The target is the putative heat shock protein HspR from the Terrabacteria group, possibly a single domain of it: MNRPAATEPWFSIGVVARMVNLHPQTLRLYERVGLIAPARSPGNVRLYSESDVERLHKICRLTDELGVNLAAVEVIMRLTDTIEQLQREIETMKAMCEEWKRPGRSGEVTPNTGEEAQ

The starting antibody Fv, numbered sequentially along each chain, with H: and L: distinguishing its heavy and light residues from the target's unprefixed ones: VH: QVQLQQSGPRLVRPSQTLSLTCAISGDSVSSSKAAWSWIRQSPSRGLEWLGRTQYRSNWINDYAVSVKSRITVNPDTSRNQFTLQLNSVTPEDTALYYCARIYFKMDDNNIDTSFYWGQGTLVTVSS VL: QSALTQPASVSGSPGQSITISCTGTSSDGEEFDFVNWYQQHPDKAPKVLLYEVSKRASGVSSRFSGSKSGNTASLTISGLQAEDQADYHCSSESDTELEVFGGGTKLTVL

Backbone model:
């Protein structure tokens, strides 16, 4: 059976609560305040992805292992989200720069011909 | 101090789209600590939550099952407002419509929640 | 059709304590932990009194208290005053809805 994509939502709240050792009430509270954002089925049932579970593990490490209070966790997660978005934008810009450097655009001899007279 | 100012037509014909606006002052519609809701009240159905929009890294919308196929809640950051659009209305959509803010203030390990409701807009759906 | 059951009316005399119940339908995984209580005077918007079962909203008198047992939440008003005469609504999050309301309870102060 093929494993669903990391962003594909398929875990129920009860399953996720056991996976991350949290009470379902805590998961609902985290959703209310925006720490997580599970998908909803057409019938409005909460469905969590593997990426959601990884996010919850990060939150739990901050609270349990590092003693970070919840207000600070929210800031950290929001900053982390921003960093990830900026990293994706940088990769897009790098791809655009590589397209501008492709052989033949600058008038330089292409490697395929082997004729580097310049 | 947050304030919510509701506006929109008070009479809508059946099958048309009901559209209401909630203008916000004293807060931003894109606040990461707020959620923006529409609720309605009628004598036959009582209070009904309809939908919510909130900004958390991106826009997240949630809708009641009963209206999910017909509803859209749209934030507008440039005007600092959010709107309700309800398509294909019938007389059963006649109600007093409220917009509301739910604000989550995280204080160390506590989450304090505050609520502010608009004044309400009575919308009648009839021929 | 309300998913939360409240008594249609309750009454009490000034100075007494009264309790309004709000009972949900049991379903697997529901904890009844996000109960709100609203007060609504005639021709006014509802005002939140309590959220998360027992937390008082800002500016709400300590005469209003909340509790739960299983799928039943209770609003208690102590030291009943004439201005407490209003409609009272409960709501809760469910598995499928962010908020589901009860049918409301009319409180009459005798």
């Amino acid at each position: 059976m093929n494993r669903p994509a990391a962003t594909e939502p398929w875990f129920s709240i009860g399953v996720v609560a056991r996976m991350v050792n949290l009470h379902p009430q805590t998961l609902r509270l985290y959703e209310r305040v925006g720490l997580i954002a599970p998908a909803r089925s057409p019938g409005n049932v909460r469905l969590y992805s593997e990426s959601d579970v990884e996010r919850l593990h990060k939150i739990c490490r901050l609270t349990d292992e590092l003693g970070v209070n919840l207000a600070a966790v929210e800031v950290i997660m929001r900053l982390t989200d921003t960093i990830e978005q900026l990293q994706r934008e940088i990769e897009t810009m790098k791809a655009m720069c590589e397209e501008w450097k492709r052989p033949g655009r600058s008038g330089e001899v292409t490697p395929n011909t082997g004729e580097e007279a310049q | 101090q947050v304030q919510l100012q509701q506006s929109g037509p008070r009479l809508v014909r059946p099958s048309q789209t009901l559209s209401l606006t909630c203008a916000i002052s004293g807060d931003s519609v894109s606040s990461s600590k707020a959620a923006w809701s529409w609720i309605r009240q009628s004598p036959s159905r009582g209070l009904e939550w309809l939908g919510r929009t909130q900004y958390r890294s991106n826009w997240i919308n949630d809708y009641a099952v009963s209206v999910k196929s017909r509803i859209t809640v749209n934030p507008d950051t440039s005007r600092n407002q959010f709107t309700l659009q309800l398509n294909s209305v019938t007389p059963e959509d006649t109600a007093l419509y409220y917009c509301a803010r739910i604000y989550f203030k995280m204080d160390d390990n506590n989450i304090d929640t505050s609520f502010y409701w608009g004044q309400g807009t009575l919308v009648t759906v009839s021929s | 059709q309300s998913a939360l059951t409240q008594p249609a009316s309750v009454s009490g005399s000034p100075g007494q304590s009264i309790t309004i119940s709000c009972t949900g339908t049991s379903s697997d995984g529901e904890e009844f932990d996000f109960v709100n209580w609203y007060q609504q005077h005639p021709d006014k918007a509802p005002k939140v009194l309590l959220y998360e079962v027992s937390k008082r909203a800002s500016g709400v008198s300590s005469r209003f208290s909340g509790s739960k047992s299983g799928n039943t939440a209770s609003l208690t008003i102590s030291g009943l005053q004439a201005e407490d005469q209003a409609d009272y609504h409960c709501s809760s999050e469910s598995d499928t809805e962010l908020e589901v309301f009860g049918g409301g309870t009319k409180l009459t102060v005798l």

All structures and effects on binding come from modelling the complexes and assessing their interfaces computationally, with nothing measured.

The first variant, H:D107F with L:E97L, is predicted to diminish binding relative to the start. Both mutations make a peripheral acidic residue hydrophobic: H:D107 in CDR-H3 only grazes A71, and L:E97 in CDR-L3 only grazes N44. The variant cannot be placed reliably on the target, and such faint contacts do not explain why. The start remains the running best.

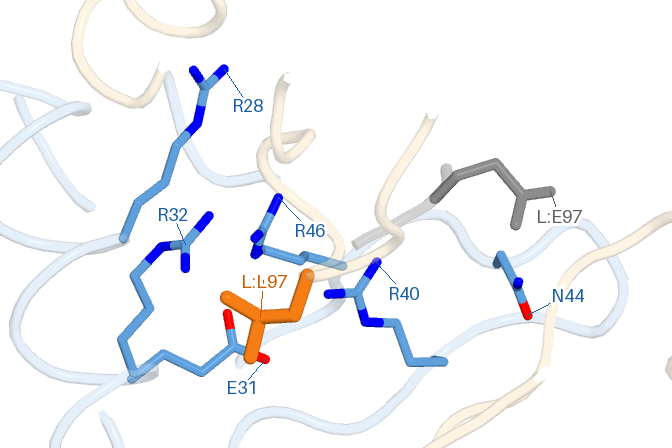
L:E97L overlaid on the earlier pose, with the old side chain gray, the new one orange, and target R28, E31, R32, R40, N44 and R46 blue. In every panel, a dashed line is a polar contact in that particular model; the text goes by what most predictions agree on, which may be fewer bonds.

Pairing H:S32I with H:M106F is predicted to boost binding. In CDR-H1, the serine skims V33, E74 and R78, whereas the isoleucine rests against R78. In CDR-H3, the phenylalanine keeps the methionine's contacts with V33, A71 and E74 and adds L35 and L70, suggesting that a ring fills this largely nonpolar patch better. Elsewhere, H:R52 gains a hydrogen bond to the R32 backbone, and the L:D95 backbone gains one to R46. Neither mutation is tested alone, and both enter the running best.

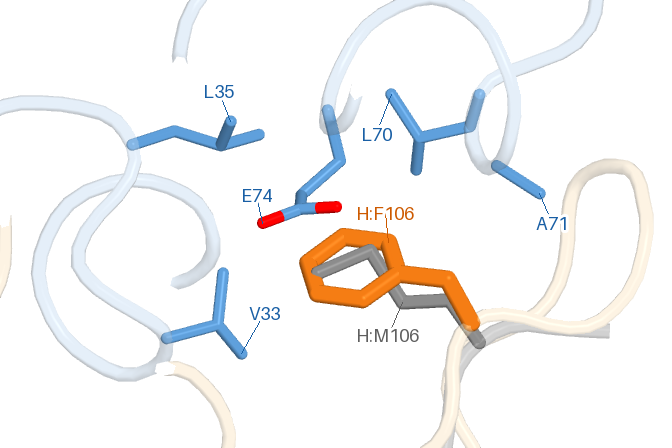
H:M106F with target V33, L35, L70, A71 and E74.

With L:D28W and L:L98E, the antibody is far less likely to bind, by the model. L:D28 in CDR-L1 has no persistent target contact, and L:L98 in CDR-L3 lies at the fringe of E31, R32 and R40. No dependable pose emerges. A new carboxylate near target E31 or a bulky ring distorting CDR-L1 could be responsible, and both are dropped.

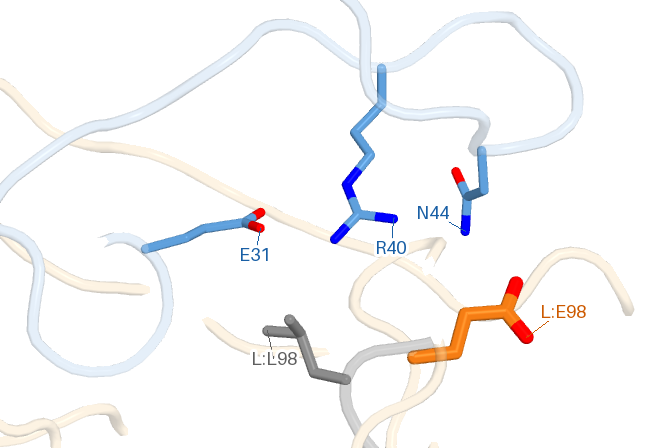
L:L98E overlaid on the earlier pose, with target E31, R40 and N44.

H:R56V together with H:N109E is predicted to diminish binding sharply. In the running best, H:R56 in CDR-H2 hydrogen-bonds to the V33 backbone and lies against G34, while H:N109 in CDR-H3 sits on N69 and hydrogen-bonds to the L70 backbone. The variant's placement is uncertain, but valine's side chain cannot form a hydrogen bond and glutamate lacks asparagine's donor group, so either anchor may be lost. Neither mutation is kept.

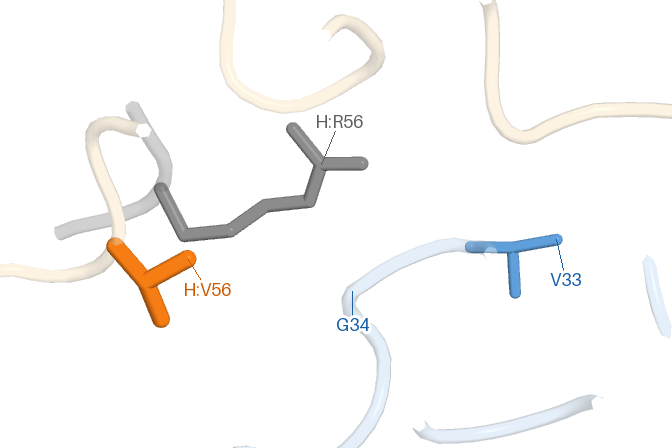
H:R56V overlaid on the earlier pose, with target V33 and G34.

By the model, the CDR-L3 pair L:E93I and L:T96N makes binding much less likely. L:E93 packs against R28 and forms salt bridges with R32 and R46, although it lies near the like-charged target E31. Isoleucine offers only a backbone hydrogen bond to R28. L:T96 contacts N44 and bonds to it through its backbone, whereas asparagine merely brushes R40 and N44. The bonds from H:R52 to R32 and H:Y63 to N44 also disappear. New links from H:R56 to the R32 backbone and L:E97 to R46 apparently fail to compensate, and the running best stands.

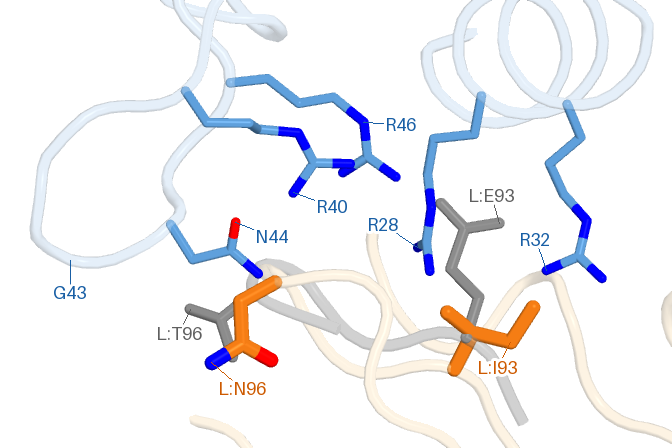
L:E93I and L:T96N with target R28, R32, R40, G43, N44 and R46.

In CDR-L1, L:E30D with L:E31Q is predicted to diminish binding. L:E30 has only glancing contact with Q25 and R28, while the shorter aspartate settles against Q25 and adds a backbone hydrogen bond to it. Its neighbour L:E31, however, gives up its own packing on Q25 on becoming glutamine, and hardly reaches R28. Losing a negative charge near this arginine may outweigh the new bond. The pair is set aside.

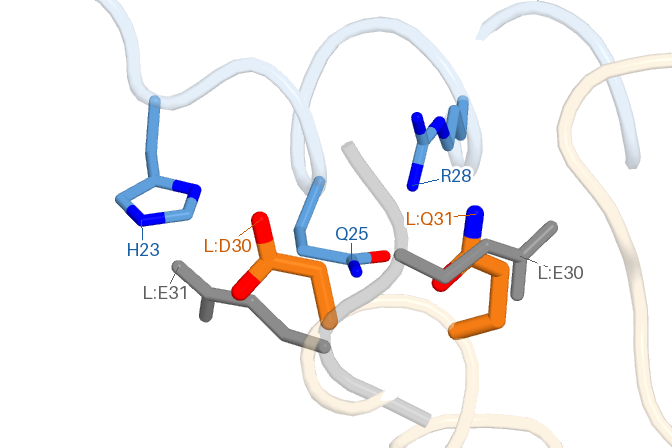
L:E30D and L:E31Q with target H23, Q25 and R28.

A variant carrying H:D108G and L:E93D is more likely to bind, by the model. In CDR-H3, glycine loses the aspartate's hydrogen bond to N69 but preserves the backbone-to-backbone bonds with L70 and A71. In CDR-L3, the shorter acid forms salt bridges with R28 and R32 instead of R32 and R46, and no longer sits close to target E31, which plausibly eases repulsion. H:R52 also gains a hydrogen bond to the E31 backbone, and the L:S94 backbone gains one to R46. The two contributions cannot be separated, and both mutations are carried forward.

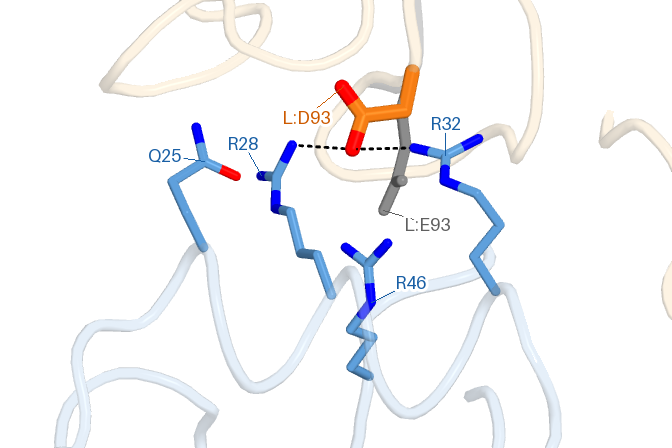
L:E93D with target Q25, R28, R32 and R46.

The isomer swaps H:I60L and L:L98I are predicted to diminish binding greatly. H:I60 in CDR-H2 rests on A37, but the leucine meets L29 and L70 because the antibody docks differently. L:I98 retains only a faint contact with R32. Altered branching might disturb the loops, though the local contacts do not account for so large a shift. The running best is unchanged.

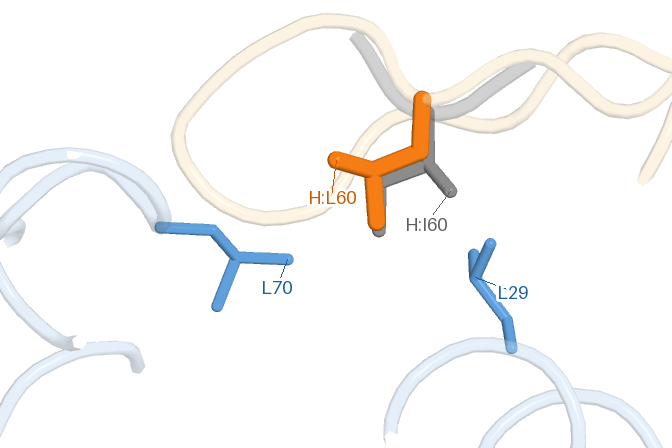
H:I60L with target L29 and L70, the earlier binder overlaid on the new pose.

Introducing L:D95Y and L:E97K into CDR-L3 leaves the antibody far less likely to bind, by the model. Tyrosine packs against I13, P24 and R28 and hydrogen-bonds to Q25, but forfeits the aspartate's salt bridge with R28 and backbone bond to R40. Lysine loses the glutamate's marginal contacts with R40 and N44. Meanwhile, H:R52 lets go of the E31 and R32 backbone and approaches the like-charged R40. Removing two acids probably suits this arginine-rich surface poorly, and the variant is discarded.

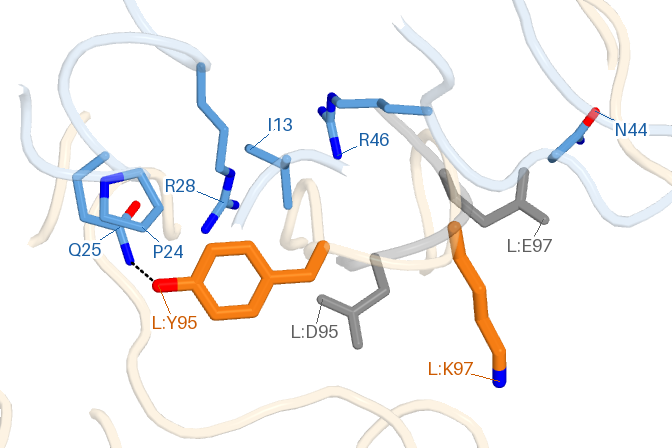
L:D95Y and L:E97K with target I13, P24, Q25, R28, N44 and R46.

For H:R52L with H:N109D, the prediction is strongly diminished binding. Leucine cannot reproduce the hydrogen bonds from H:R52 in CDR-H2 to the E31 and R32 backbone, and the hold of H:N109 on N69 and L70 is also lost. The antibody adopts another pose, with H:L52 against L29 and H:D109 just reaching R18. Either loss could drive the rearrangement, and neither mutation is retained.

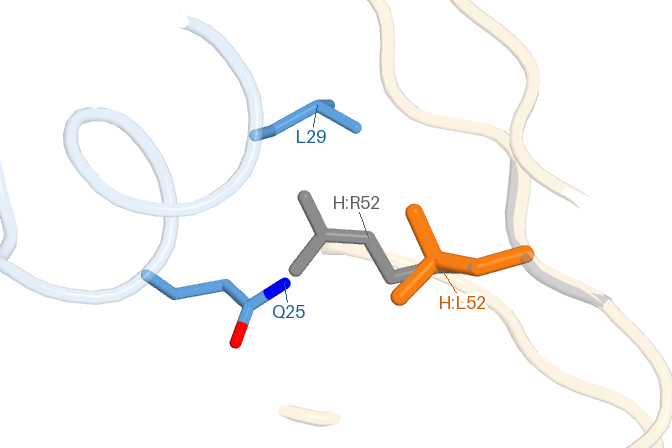
H:R52L with target Q25 and L29, the earlier binder overlaid on the new pose.

Combining H:R56S and H:G108S makes binding much less likely, by the model. No reliable complex is obtained. Serine is probably too short to replace the bond from H:R56 to the V33 backbone. H:G108 pairs with L70 and A71 through its main chain, but aspartate makes those same bonds, so a side chain there need not be disruptive. The running best keeps arginine and glycine.

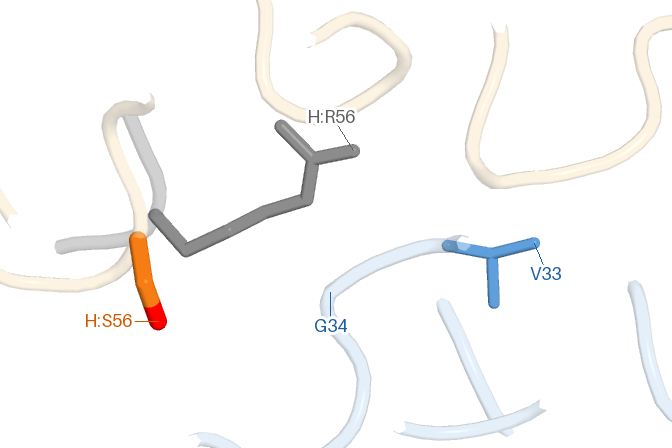
H:R56S overlaid on the earlier pose, with target V33 and G34.

H:R56S with H:F106V is predicted to diminish binding severely. The pose is too uncertain to assign new contacts. Besides removing the arginine that engages V33 and G34, the variant puts a small branched side chain where the ring spans V33, L70, A71 and E74, probably leaving that patch underfilled. Because H:R56S is present, the cost of valine itself is unknown. Both mutations are left behind.

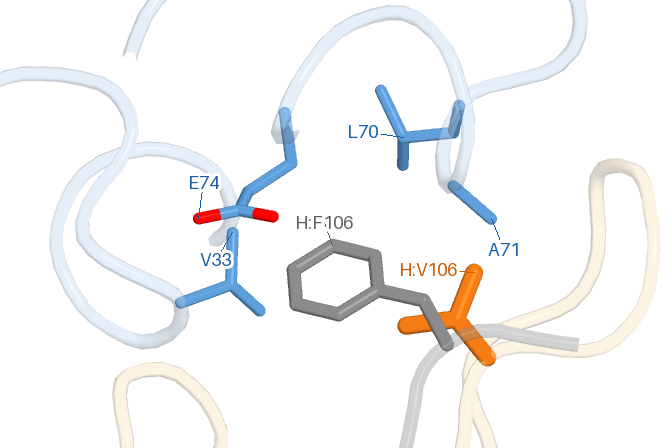
H:F106V with target V33, L70, A71 and E74.

The model rates the variant with H:N109K and L:D95E as less likely to bind. Lysine only skirts N69 and L70, losing the asparagine's hydrogen bond, and neighbouring H:G108 loses its own bond to L70. Glutamate keeps the backbone bonds of L:D95 to R40 and R46 but not its salt bridge with R28, suggesting that length matters here as well as charge. The running best stays as it is.

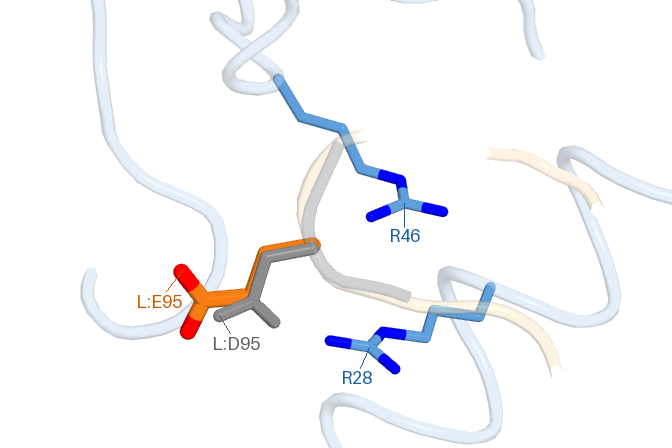
L:D95E with target R28 and R46.

H:F106W plus L:L98P is predicted to diminish binding. Tryptophan covers the same residues as phenylalanine and also reaches L35, while proline keeps just a light touch on R32. However, H:I111 in CDR-H3 no longer packs against L70, and H:R52 loses its bonds to the E31 and R32 backbone. The larger ring may displace its neighbours, or proline may reshape CDR-L3. Neither is adopted.

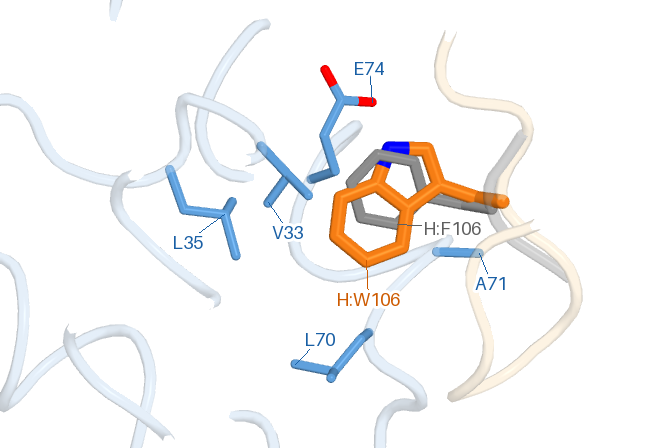
H:F106W with target V33, L35, L70, A71 and E74.

In CDR-H2, H:Q54L with H:N58R is predicted to boost binding. The glutamine lightly contacts the stretch from E31 to G34, and the leucine only V33 and G34. The asparagine has no lasting contact, and the arginine just grazes A37. These marginal contacts do not explain the gain, although an effect on loop shape is possible. Both mutations join the running best.

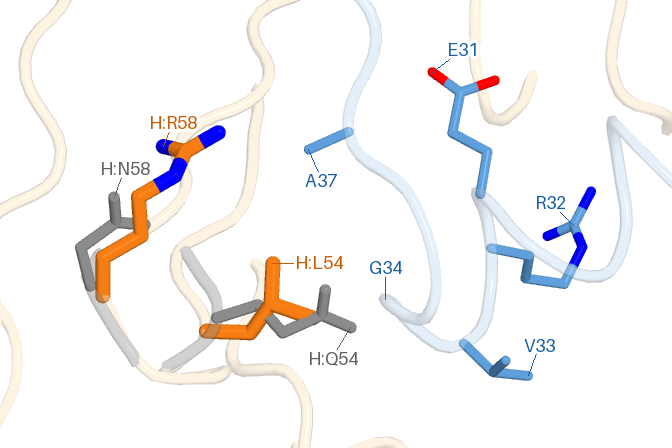
H:Q54L and H:N58R with target E31, R32, V33, G34 and A37.

With H:R52N and H:G108M, binding is far less likely, by the model. H:R52 packs against R32 and hydrogen-bonds to the E31 and R32 backbone, a reach that asparagine probably lacks. Methionine might crowd the main-chain pairing of H:G108 with L70 and A71. Without a trustworthy pose, both explanations remain tentative, and the variant is not kept.

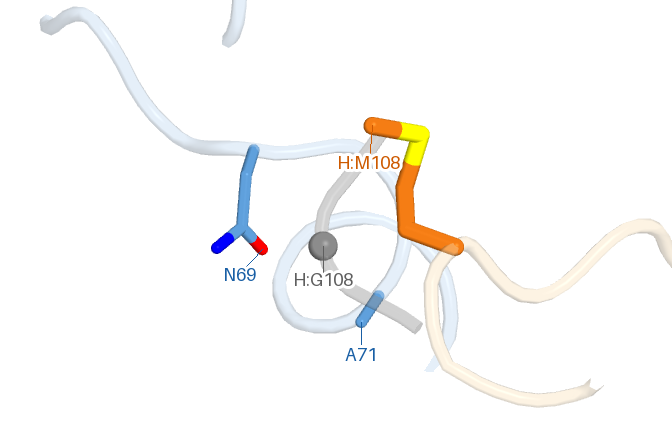
H:G108M overlaid on the earlier pose, with target N69 and A71.

The best design overall carries H:S32I, H:Q54L, H:N58R, H:M106F, H:D108G and L:E93D. By the model, it is far more likely to bind than the start, and its interface is confidently predicted. Its sequence is: VH: QVQLQQSGPRLVRPSQTLSLTCAISGDSVSSIKAAWSWIRQSPSRGLEWLGRTLYRSRWINDYAVSVKSRITVNPDTSRNQFTLQLNSVTPEDTALYYCARIYFKFDGNNIDTSFYWGQGTLVTVSS VL: QSALTQPASVSGSPGQSITISCTGTSSDGEEFDFVNWYQQHPDKAPKVLLYEVSKRASGVSSRFSGSKSGNTASLTISGLQAEDQADYHCSSDSDTELEVFGGGTKLTVL

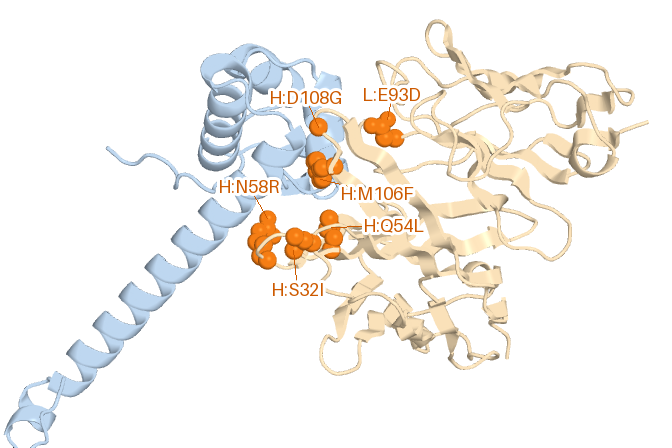
The whole final complex, with the target pale blue, the binder pale orange and the side chains that differ from the start as orange spheres.

Against this target, the predictions favor nonpolar packing combined with backbone hydrogen bonds and well-placed acids, although paired mutations make each single-position preference an inference. The patch formed by L29, V33, L70 and A71 takes hydrophobic side chains from H:F104, H:F106 and H:I111. At H:106, designs with phenylalanine fare better than those with methionine, valine or tryptophan. The target's exposed backbone is best served by the long donors H:R52 and H:R56 at E31 to V33, and by the neutral amide of H:N109 and the main chain of H:G108 around L70 and A71.

The basic surface around R28 favors short acids, L:D93 and L:D95, which reach that arginine while staying clear of target E31. Beside it, L:E31, L:D33 and L:F34 cover Q25, while L:T96 and the framework residues H:Y63, H:V65 and H:K68 hold N44. At the rim, the favored design has nonpolar H:I32 against R78 and H:I60 against A37, along with H:L54 and H:R58.

The predictions argue against shortening the two anchoring arginines, putting a charge at H:109 or stripping acids from the light-chain loops. They also advise caution at lightly contacting positions, since every variant that alters L:E97 or L:L98 is predicted to diminish binding.